# Fitting a minibinder sheet to a BLUF domain protein

Our target is a BLUF domain-containing protein from Caulobacteraceae, and the sequence here may be just one domain of it. The site is mostly a helical face, with a nonpolar patch toward one end, a cluster of arginines toward the other, and loops alongside.

Here is the target: MLYRVVFVSEMIGGANNTTQSLAEILGASERNNRRDEIGSAMLFHEGEAAQVIEGARADLDRLMSRLWKDPRHHNIRVLDDRPVMQRRMREPARLCALSDRQAADILRGRRLSDLSSAGLEKLLSCEHVRMAA

And here is the starting minibinder, which lays four strands against that site: QKYKIPIDPKNILSAQPLELKGEKLVFVAYRAKDKKGRWHYVVAAIDEKTGDLKFEASYLNDDDPNQ

Predicted structure:
Amino acid sequence: MLYRVVFVSEMIGGANNTTQSLAEILGASERNNRRDEIGSAMLFHEGEAAQVIEGARADLDRLMSRLWKDPRHHNIRVLDDRPVMQRRMREPARLCALSDRQAADILRGRRLSDLSSAGLEKLLSCEHVRMAA
Amino acid sequence: QKYKIPIDPKNILSAQPLELKGEKLVFVAYRAKDKKGRWHYVVAAIDEKTGDLKFEASYLNDDDPNQ
Repeated sequence: MLYRVVFVSEMIGGANNTTQSLAEILGASERNNRRDEIGSAMLFHEGEAAQVIEGARADLDRLMSRLWKDPRHHNIRVLDDRPVMQRRMREPARLCALSDRQAADILRGRRLSDLSSAGLEKLLSCEHVRMAA
Repeated sequence: QKYKIPIDPKNILSAQPLELKGEKLVFVAYRAKDKKGRWHYVVAAIDEKTGDLKFEASYLNDDDPNQ
């Protein structure tokens, strides 16, 4: 049975290494999530990360357990964790991008942690579904 | 091609654009061999405009870092 988890976190404030931290997270995700058949999408905005992960219960639980120990992620908040009938997250480490204009139009000064789980899930499906204005 | 790293296209796993602090980057995930023939997963952050390598991270097959 597939599960989908939506969560937000704060990235550790190593301001000089944001690109390095992202490269390290993507590398680990490409290897580990590809191995475990976990679909993942992530979005980074102003020191926060929003993610959706999708896969088997045991594999998601192990992934979340590792994330809680990871010094690069702070204050992880799970916003939604539910069974799903259809896979939507097919890539092991999808990056969702917001241009400055998209961020202004969609977030309107809010942080990623201010959005609902449904709003974040729509953003994290950016290649298939546009965020409603 | 536009990238200034020696990547065999068959070993590319993904290439994803992302803008950070006004810089347009491409995060390329690929596989590469070391001197001993062991495969690594590599993610390179590349300047989209110039193709220059900004950063890279490399992971051995049996390395299991936290995400």

Every structure we discuss is computed, and every verdict on binding is a prediction from a modelled interface, not a measurement. Each step mutates the binder, working from the best design so far, which we call the baseline.

## The central patch and the binder's tail

We begin with F27I. The binder's Phe27, on strand 2, rests against target Thr19, Leu22, Ala23, Leu26 and Leu95. With isoleucine, the modelled interaction gets weaker, so phenylalanine stays. The variant cannot be placed reliably; probably a smaller, branched side chain fails to span this broad patch.

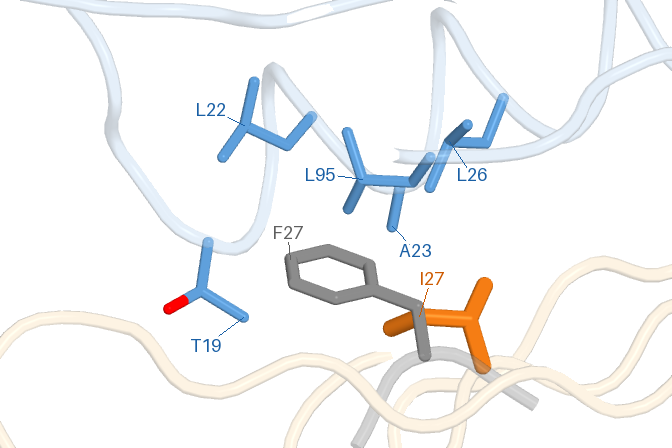
F27I beside target Thr19, Leu22, Ala23, Leu26 and Leu95, with the old side chain gray, the new one orange and target residues blue. Throughout, dashed lines are the polar contacts of just the one model drawn; the discussion ignores those that don't recur across predictions.

Next come Q16W, F27K and D62E together. Binder Gln16 hydrogen-bonds to the backbone of target Ala93 and Leu95, Phe27 covers the patch we just met, and Asp62 has no lasting partner. The result is a weaker modelled interaction, and we keep the baseline. No dependable pose emerges. Burying lysine among leucines and removing the glutamine's bonds are both plausible costs.

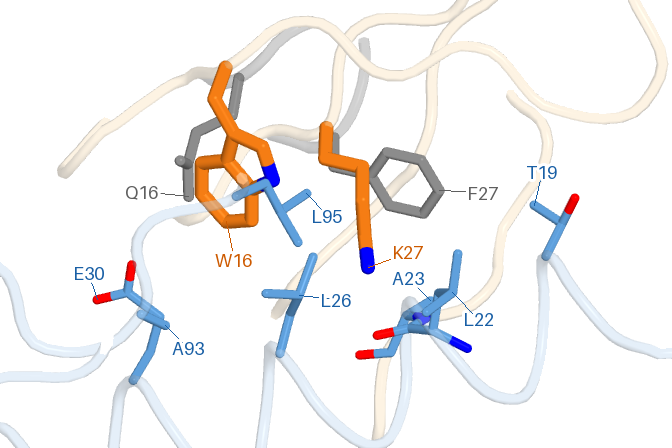
F27K and Q16W, overlaid on the earlier pose, with target Leu22, Leu26, Ala93 and Leu95.

Now N66S, in the binder's tail, where Asn66 only grazes target Arg66. The modelled interaction is about the same, and the baseline stands. Serine makes no persistent contact, which suggests that this side chain matters little.

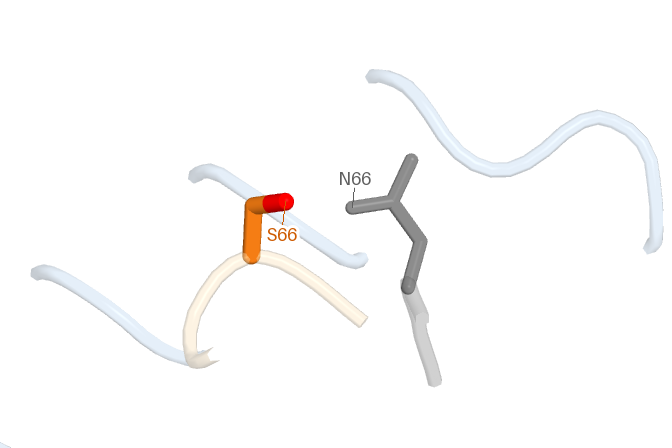
N66S, with the old binder overlaid on the new pose and no target residue near enough to draw.

## Around strand 1 and the target's loops

Take L18Y, on strand 1, where the binder's leucine touches target Ala97. The modelled interaction gets stronger, and Tyr18 joins the baseline. Its ring reaches target Leu22 and Leu95 as well as Ala97, so it probably helps by bridging helix and loop. Binder Leu20 and Lys21 also pick up target Asn17, while Phe27 lets go of target Thr19.

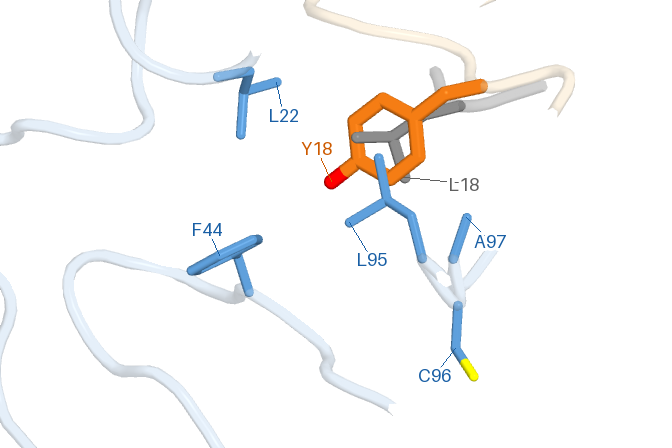
L18Y among target Leu22, Phe44, Leu95, Cys96 and Ala97.

The following step pairs S14E with K21R. Binder Ser14 hydrogen-bonds to target Glu30, while Lys21 lies against target Asn17 and bonds to its backbone. This pair makes the modelled interaction much weaker, and we drop it. The binder's placement becomes uncertain. Putting a glutamate beside another glutamate is a likely problem, although the arginine may contribute.

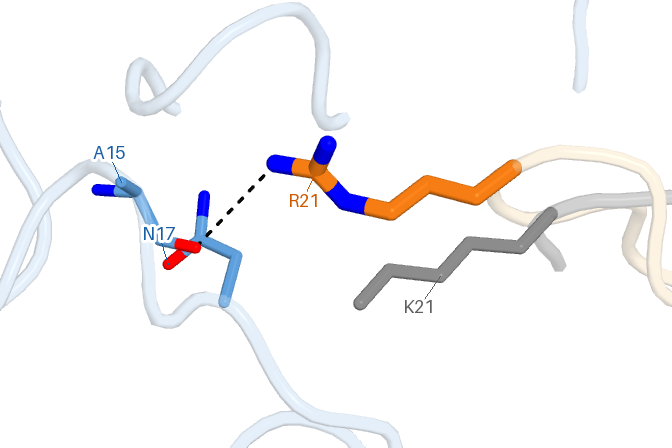
K21R near target Ala15 and Asn17.

What about A15E? The binder's Ala15 sits on strand 1 with no regular contact on the target. Here the modelled interaction strengthens, so we carry Glu15 forward. The glutamate finds no regular partner either, and the contacts do not explain the gain.

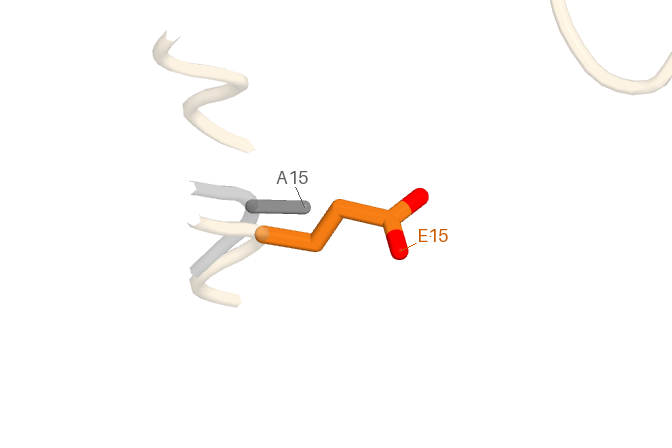
A15E on the binder, with no target residue close enough to show.

Over on strand 3, A45K replaces an alanine that just brushes target Thr19. We get a far weaker modelled interaction and retain alanine. There is no trustworthy pose to inspect, but a long, charged side chain may simply have no room so near the helix.

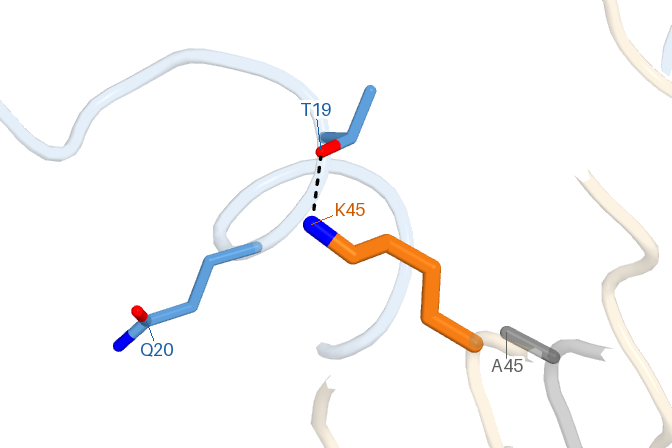
A45K next to target Thr19 and Gln20.

Now consider two loop mutations, K21Y and D62E. Binder Lys21 holds the backbone of target Asn17, and Asp62 is still unengaged. The modelled interaction weakens, so neither is kept. The new tyrosine meets target Ala15, Thr18 and Phe44, and binder Tyr18 also reaches that phenylalanine. But binder positions 20 and 21 lose Asn17, and Leu13 loses target Arg34. Apparently the new contacts do not repay what is given up.

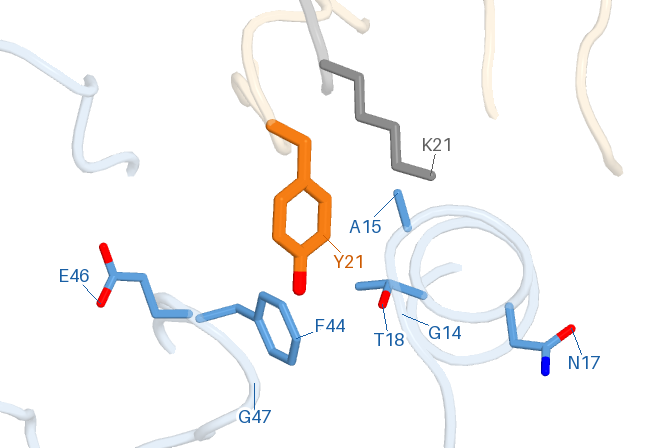
K21Y with its target neighbours, including Ala15, Asn17, Thr18 and Phe44.

## Across the face of the sheet

This step combines F55S, A57N and D62W. On strand 4, Phe55 touches target Gln20 and Ala23, and Ala57 touches target Glu24; the binder's Asp62 remains free. There is little change in the modelled interaction, and the baseline stays.

Yet plenty moves. Binder Ser55 hydrogen-bonds to target Thr19 and Gln20, and the backbone of binder Glu56 also bonds to that glutamine. The new asparagine meets target Ala23 and Glu24, and the tryptophan lies on target Arg31 and Arg35. Meanwhile, binder Phe27 loses target Ala23, and binder Tyr59 loses its bond to the Glu24 backbone. Gains and losses may cancel.

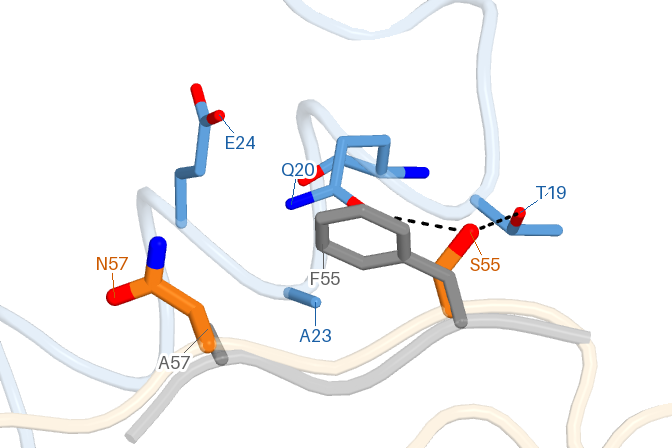
F55S and A57N opposite target Thr19, Gln20, Ala23 and Glu24.

Back on strand 1, we try Q16G. In this baseline, Gln16 lies along target Arg94 and Leu95, hydrogen-bonding to that arginine and to the backbone of target Ala93 and Leu95. Glycine leaves the modelled interaction much weaker, so glutamine remains. The variant has no well-defined pose. It probably loses an anchor on the target's loop, and glycine may loosen the strand too.

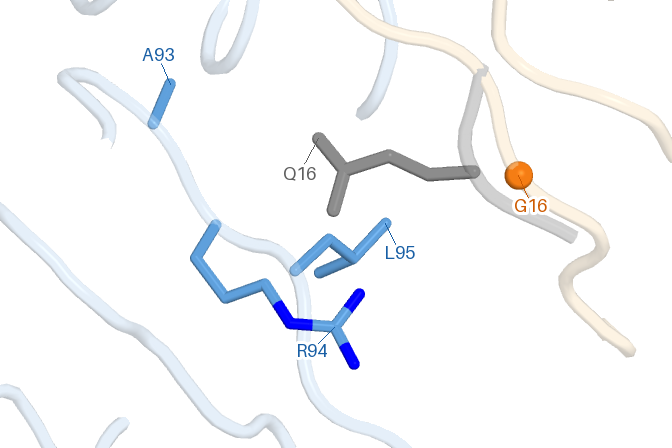
Q16G, superimposed on the earlier pose, beside target Ala93, Arg94 and Leu95.

Then we have F27A, F55Q and D63W. Binder Phe27 covers target Leu22, Ala23, Leu26 and Leu95, Phe55 meets target Gln20 and Ala23, and Asp63 skims target Arg35. Together they weaken the modelled interaction sharply and are set aside. No convincing placement results. A gap over the nonpolar patch would fit what we saw with isoleucine, though we cannot separate the three effects.

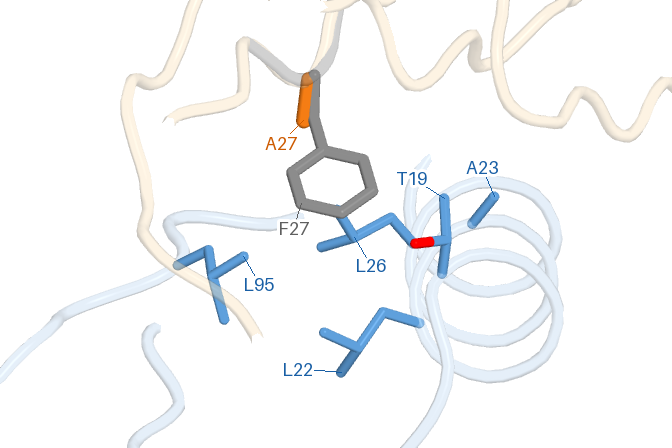
F27A, laid onto the earlier pose, facing target Thr19, Leu22, Ala23, Leu26 and Leu95.

L20E changes a strand 1 leucine that nestles against target Asn17, Thr18 and Leu22. The modelled interaction becomes far weaker, and we keep leucine. Glutamate hardly reaches Thr18; binder Lys21 also loses its hold on Asn17, and binder Tyr41 parts from target Arg34. A carboxylate likely prefers water to this partly nonpolar spot, unsettling the neighbouring loop.

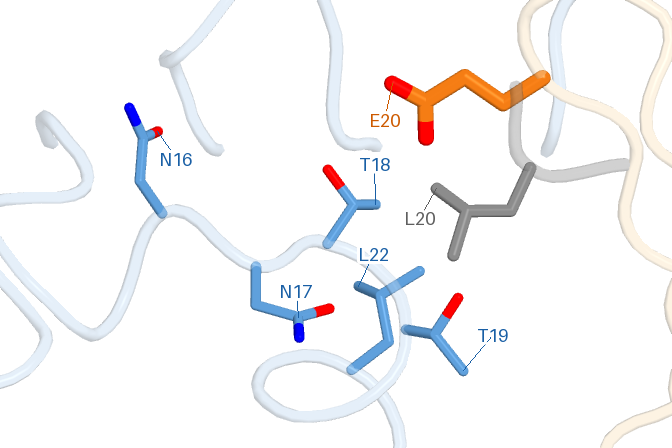
L20E alongside target Asn16, Asn17, Thr18, Thr19 and Leu22.

Our next set is L13D, Y18F and Y41E. Binder Leu13 touches target Glu30 and Arg34, Tyr18 bridges helix and loop, and Tyr41 lies against target Arg31 and Arg34. The modelled interaction comes out weaker, leaving the baseline in place. Phenylalanine preserves the bridge and adds target Cys96. The aspartate keeps only Arg34, the glutamate only Arg31, and binder Lys21 loses target Asn17. Neither acid forms a salt bridge, so packing may be lost without compensation.

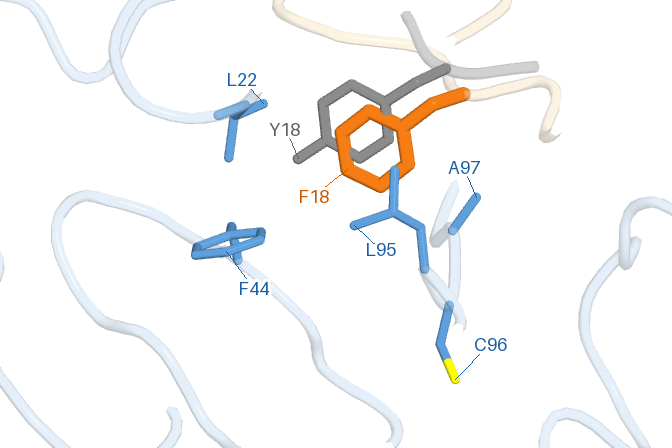
Y18F surrounded by target Leu22, Phe44, Leu95, Cys96 and Ala97.

Staying on strand 1, we pair L13I with Y18L. Again, Leu13 meets target Glu30 and Arg34, and Tyr18 meets target Leu22, Leu95 and Ala97. A much weaker modelled interaction follows, and both mutations are dropped. The pose is unresolved. Losing the ring plausibly hurts, but the starting design has a defined interface with leucine there, so isoleucine may share the cost.

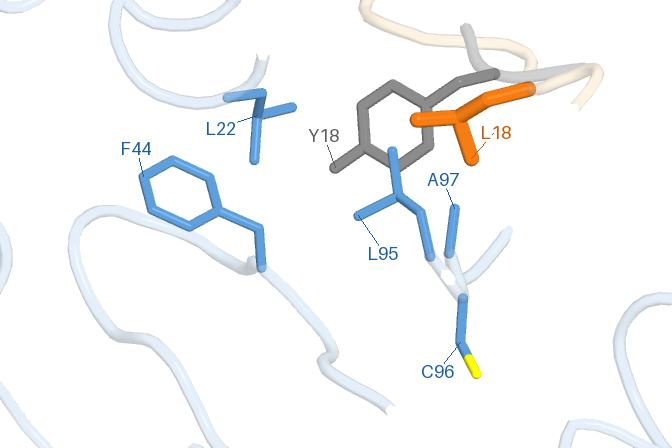
Y18L shown with target Leu22, Phe44, Leu95, Cys96 and Ala97.

## Along the target's helix

On strand 4, we turn to F55A and Y59H. Binder Phe55 rests on target Gln20 and Ala23. Tyr59 lies over target Gly27, Ala28 and Arg31 and hydrogen-bonds to the backbone of target Glu24. The modelled interaction gets much stronger, and this becomes our baseline.

The alanine sits against target Thr19 and Gln20, while histidine keeps the tyrosine's packing and bonds to the Ala28 backbone instead. Binder Ala57 reaches target Ala23, and the binder's Glu56 backbone bonds to Gln20. Perhaps less bulk lets the strand settle closer. Still, that backbone bond also appears in the Ser55 variant without a net gain, and neither mutation is tested alone.

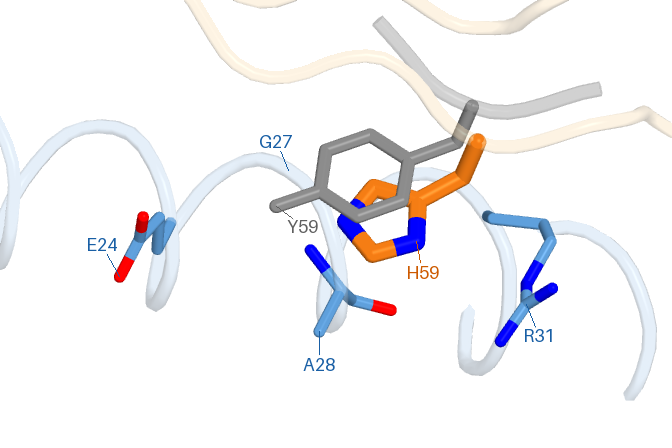
Y59H over target Glu24, Gly27, Ala28 and Arg31.

With F27W, we revisit the binder's ring over target Leu22, Ala23, Leu26 and Leu95. The modelled interaction holds roughly steady, so phenylalanine stays. Tryptophan keeps those partners and adds target Thr19, but binder Leu25 loses that threonine, and binder Asp64 loses a backbone bond to target Arg35. Either aromatic side chain seems sufficient to cover the patch.

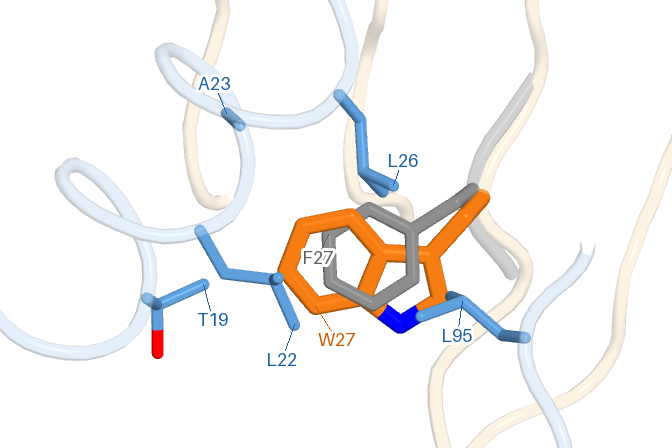
F27W against target Thr19, Leu22, Ala23, Leu26 and Leu95.

Now take Y41T, H59Y and D63N. Binder Tyr41 touches target Arg31 and Arg34, His59 bonds to the backbone of target Ala28, and Asp63 lightly contacts target Arg35. These give a stronger modelled interaction, and all three are kept. Threonine meets target Glu30 and Arg31, tyrosine restores the bond to the target's Glu24 backbone, and asparagine still only skims Arg35. Binder Asp62, though unchanged, now forms a salt bridge with that arginine. The bridge may account for some of the gain, but no single mutation can take credit.

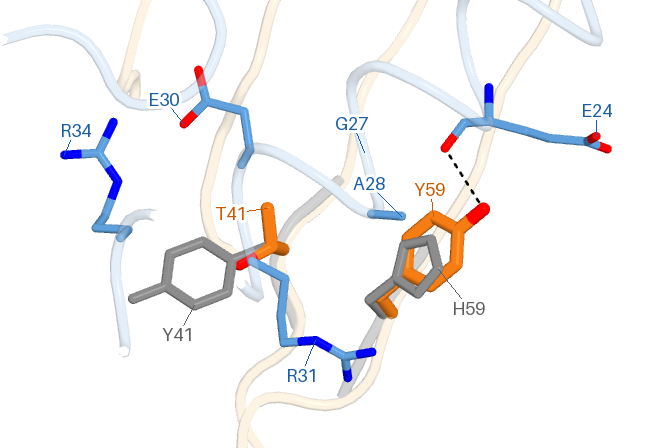
H59Y and Y41T with target Glu24, Gly27, Ala28, Glu30, Arg31 and Arg34.

## The whole interface

That baseline is the best design of the series, with a confidently predicted interface and a modelled interaction far stronger than the start's. It carries A15E, L18Y, Y41T, F55A and D63N.

Its sequence is: QKYKIPIDPKNILSEQPYELKGEKLVFVAYRAKDKKGRWHTVVAAIDEKTGDLKAEASYLNDNDPNQ

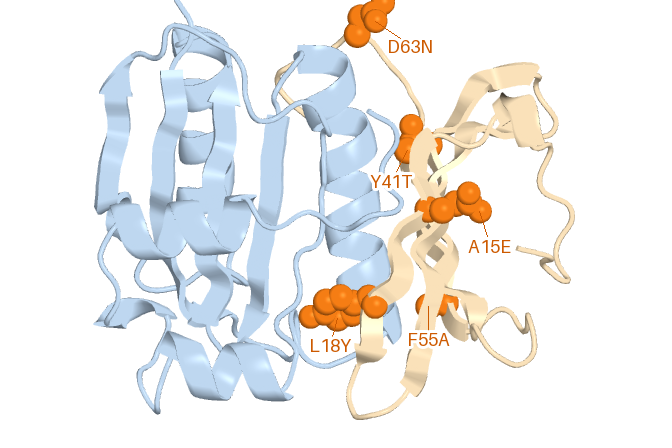
The final complex, with the target pale blue, the binder pale orange and side chains that differ from the start as orange spheres.

So what does this target want? At the centre, the predictions favor an aromatic residue at binder position 27, covering target Leu22, Ala23, Leu26 and Leu95. Beside it, they favor tyrosine at 18 to span helix and loop, leucine at 20, and glutamine at 16 to bond to the target's backbone. Binder Ser14 and Lys21 supply further hydrogen bonds, although their evidence comes from combined mutations. Glutamate at 15 is favored for reasons we cannot see.

Along the helix, the favored combination puts alanine at binder position 55, threonine at 41 and a hydrogen-bonding ring at 59, with Asp62 facing target Arg35. The predictions argue against glutamate at 20, lysine at 45 and stripping away the side chain at 16 or the ring at 27. More tentatively, they also argue against an acid at 14, opposite the target's Glu30.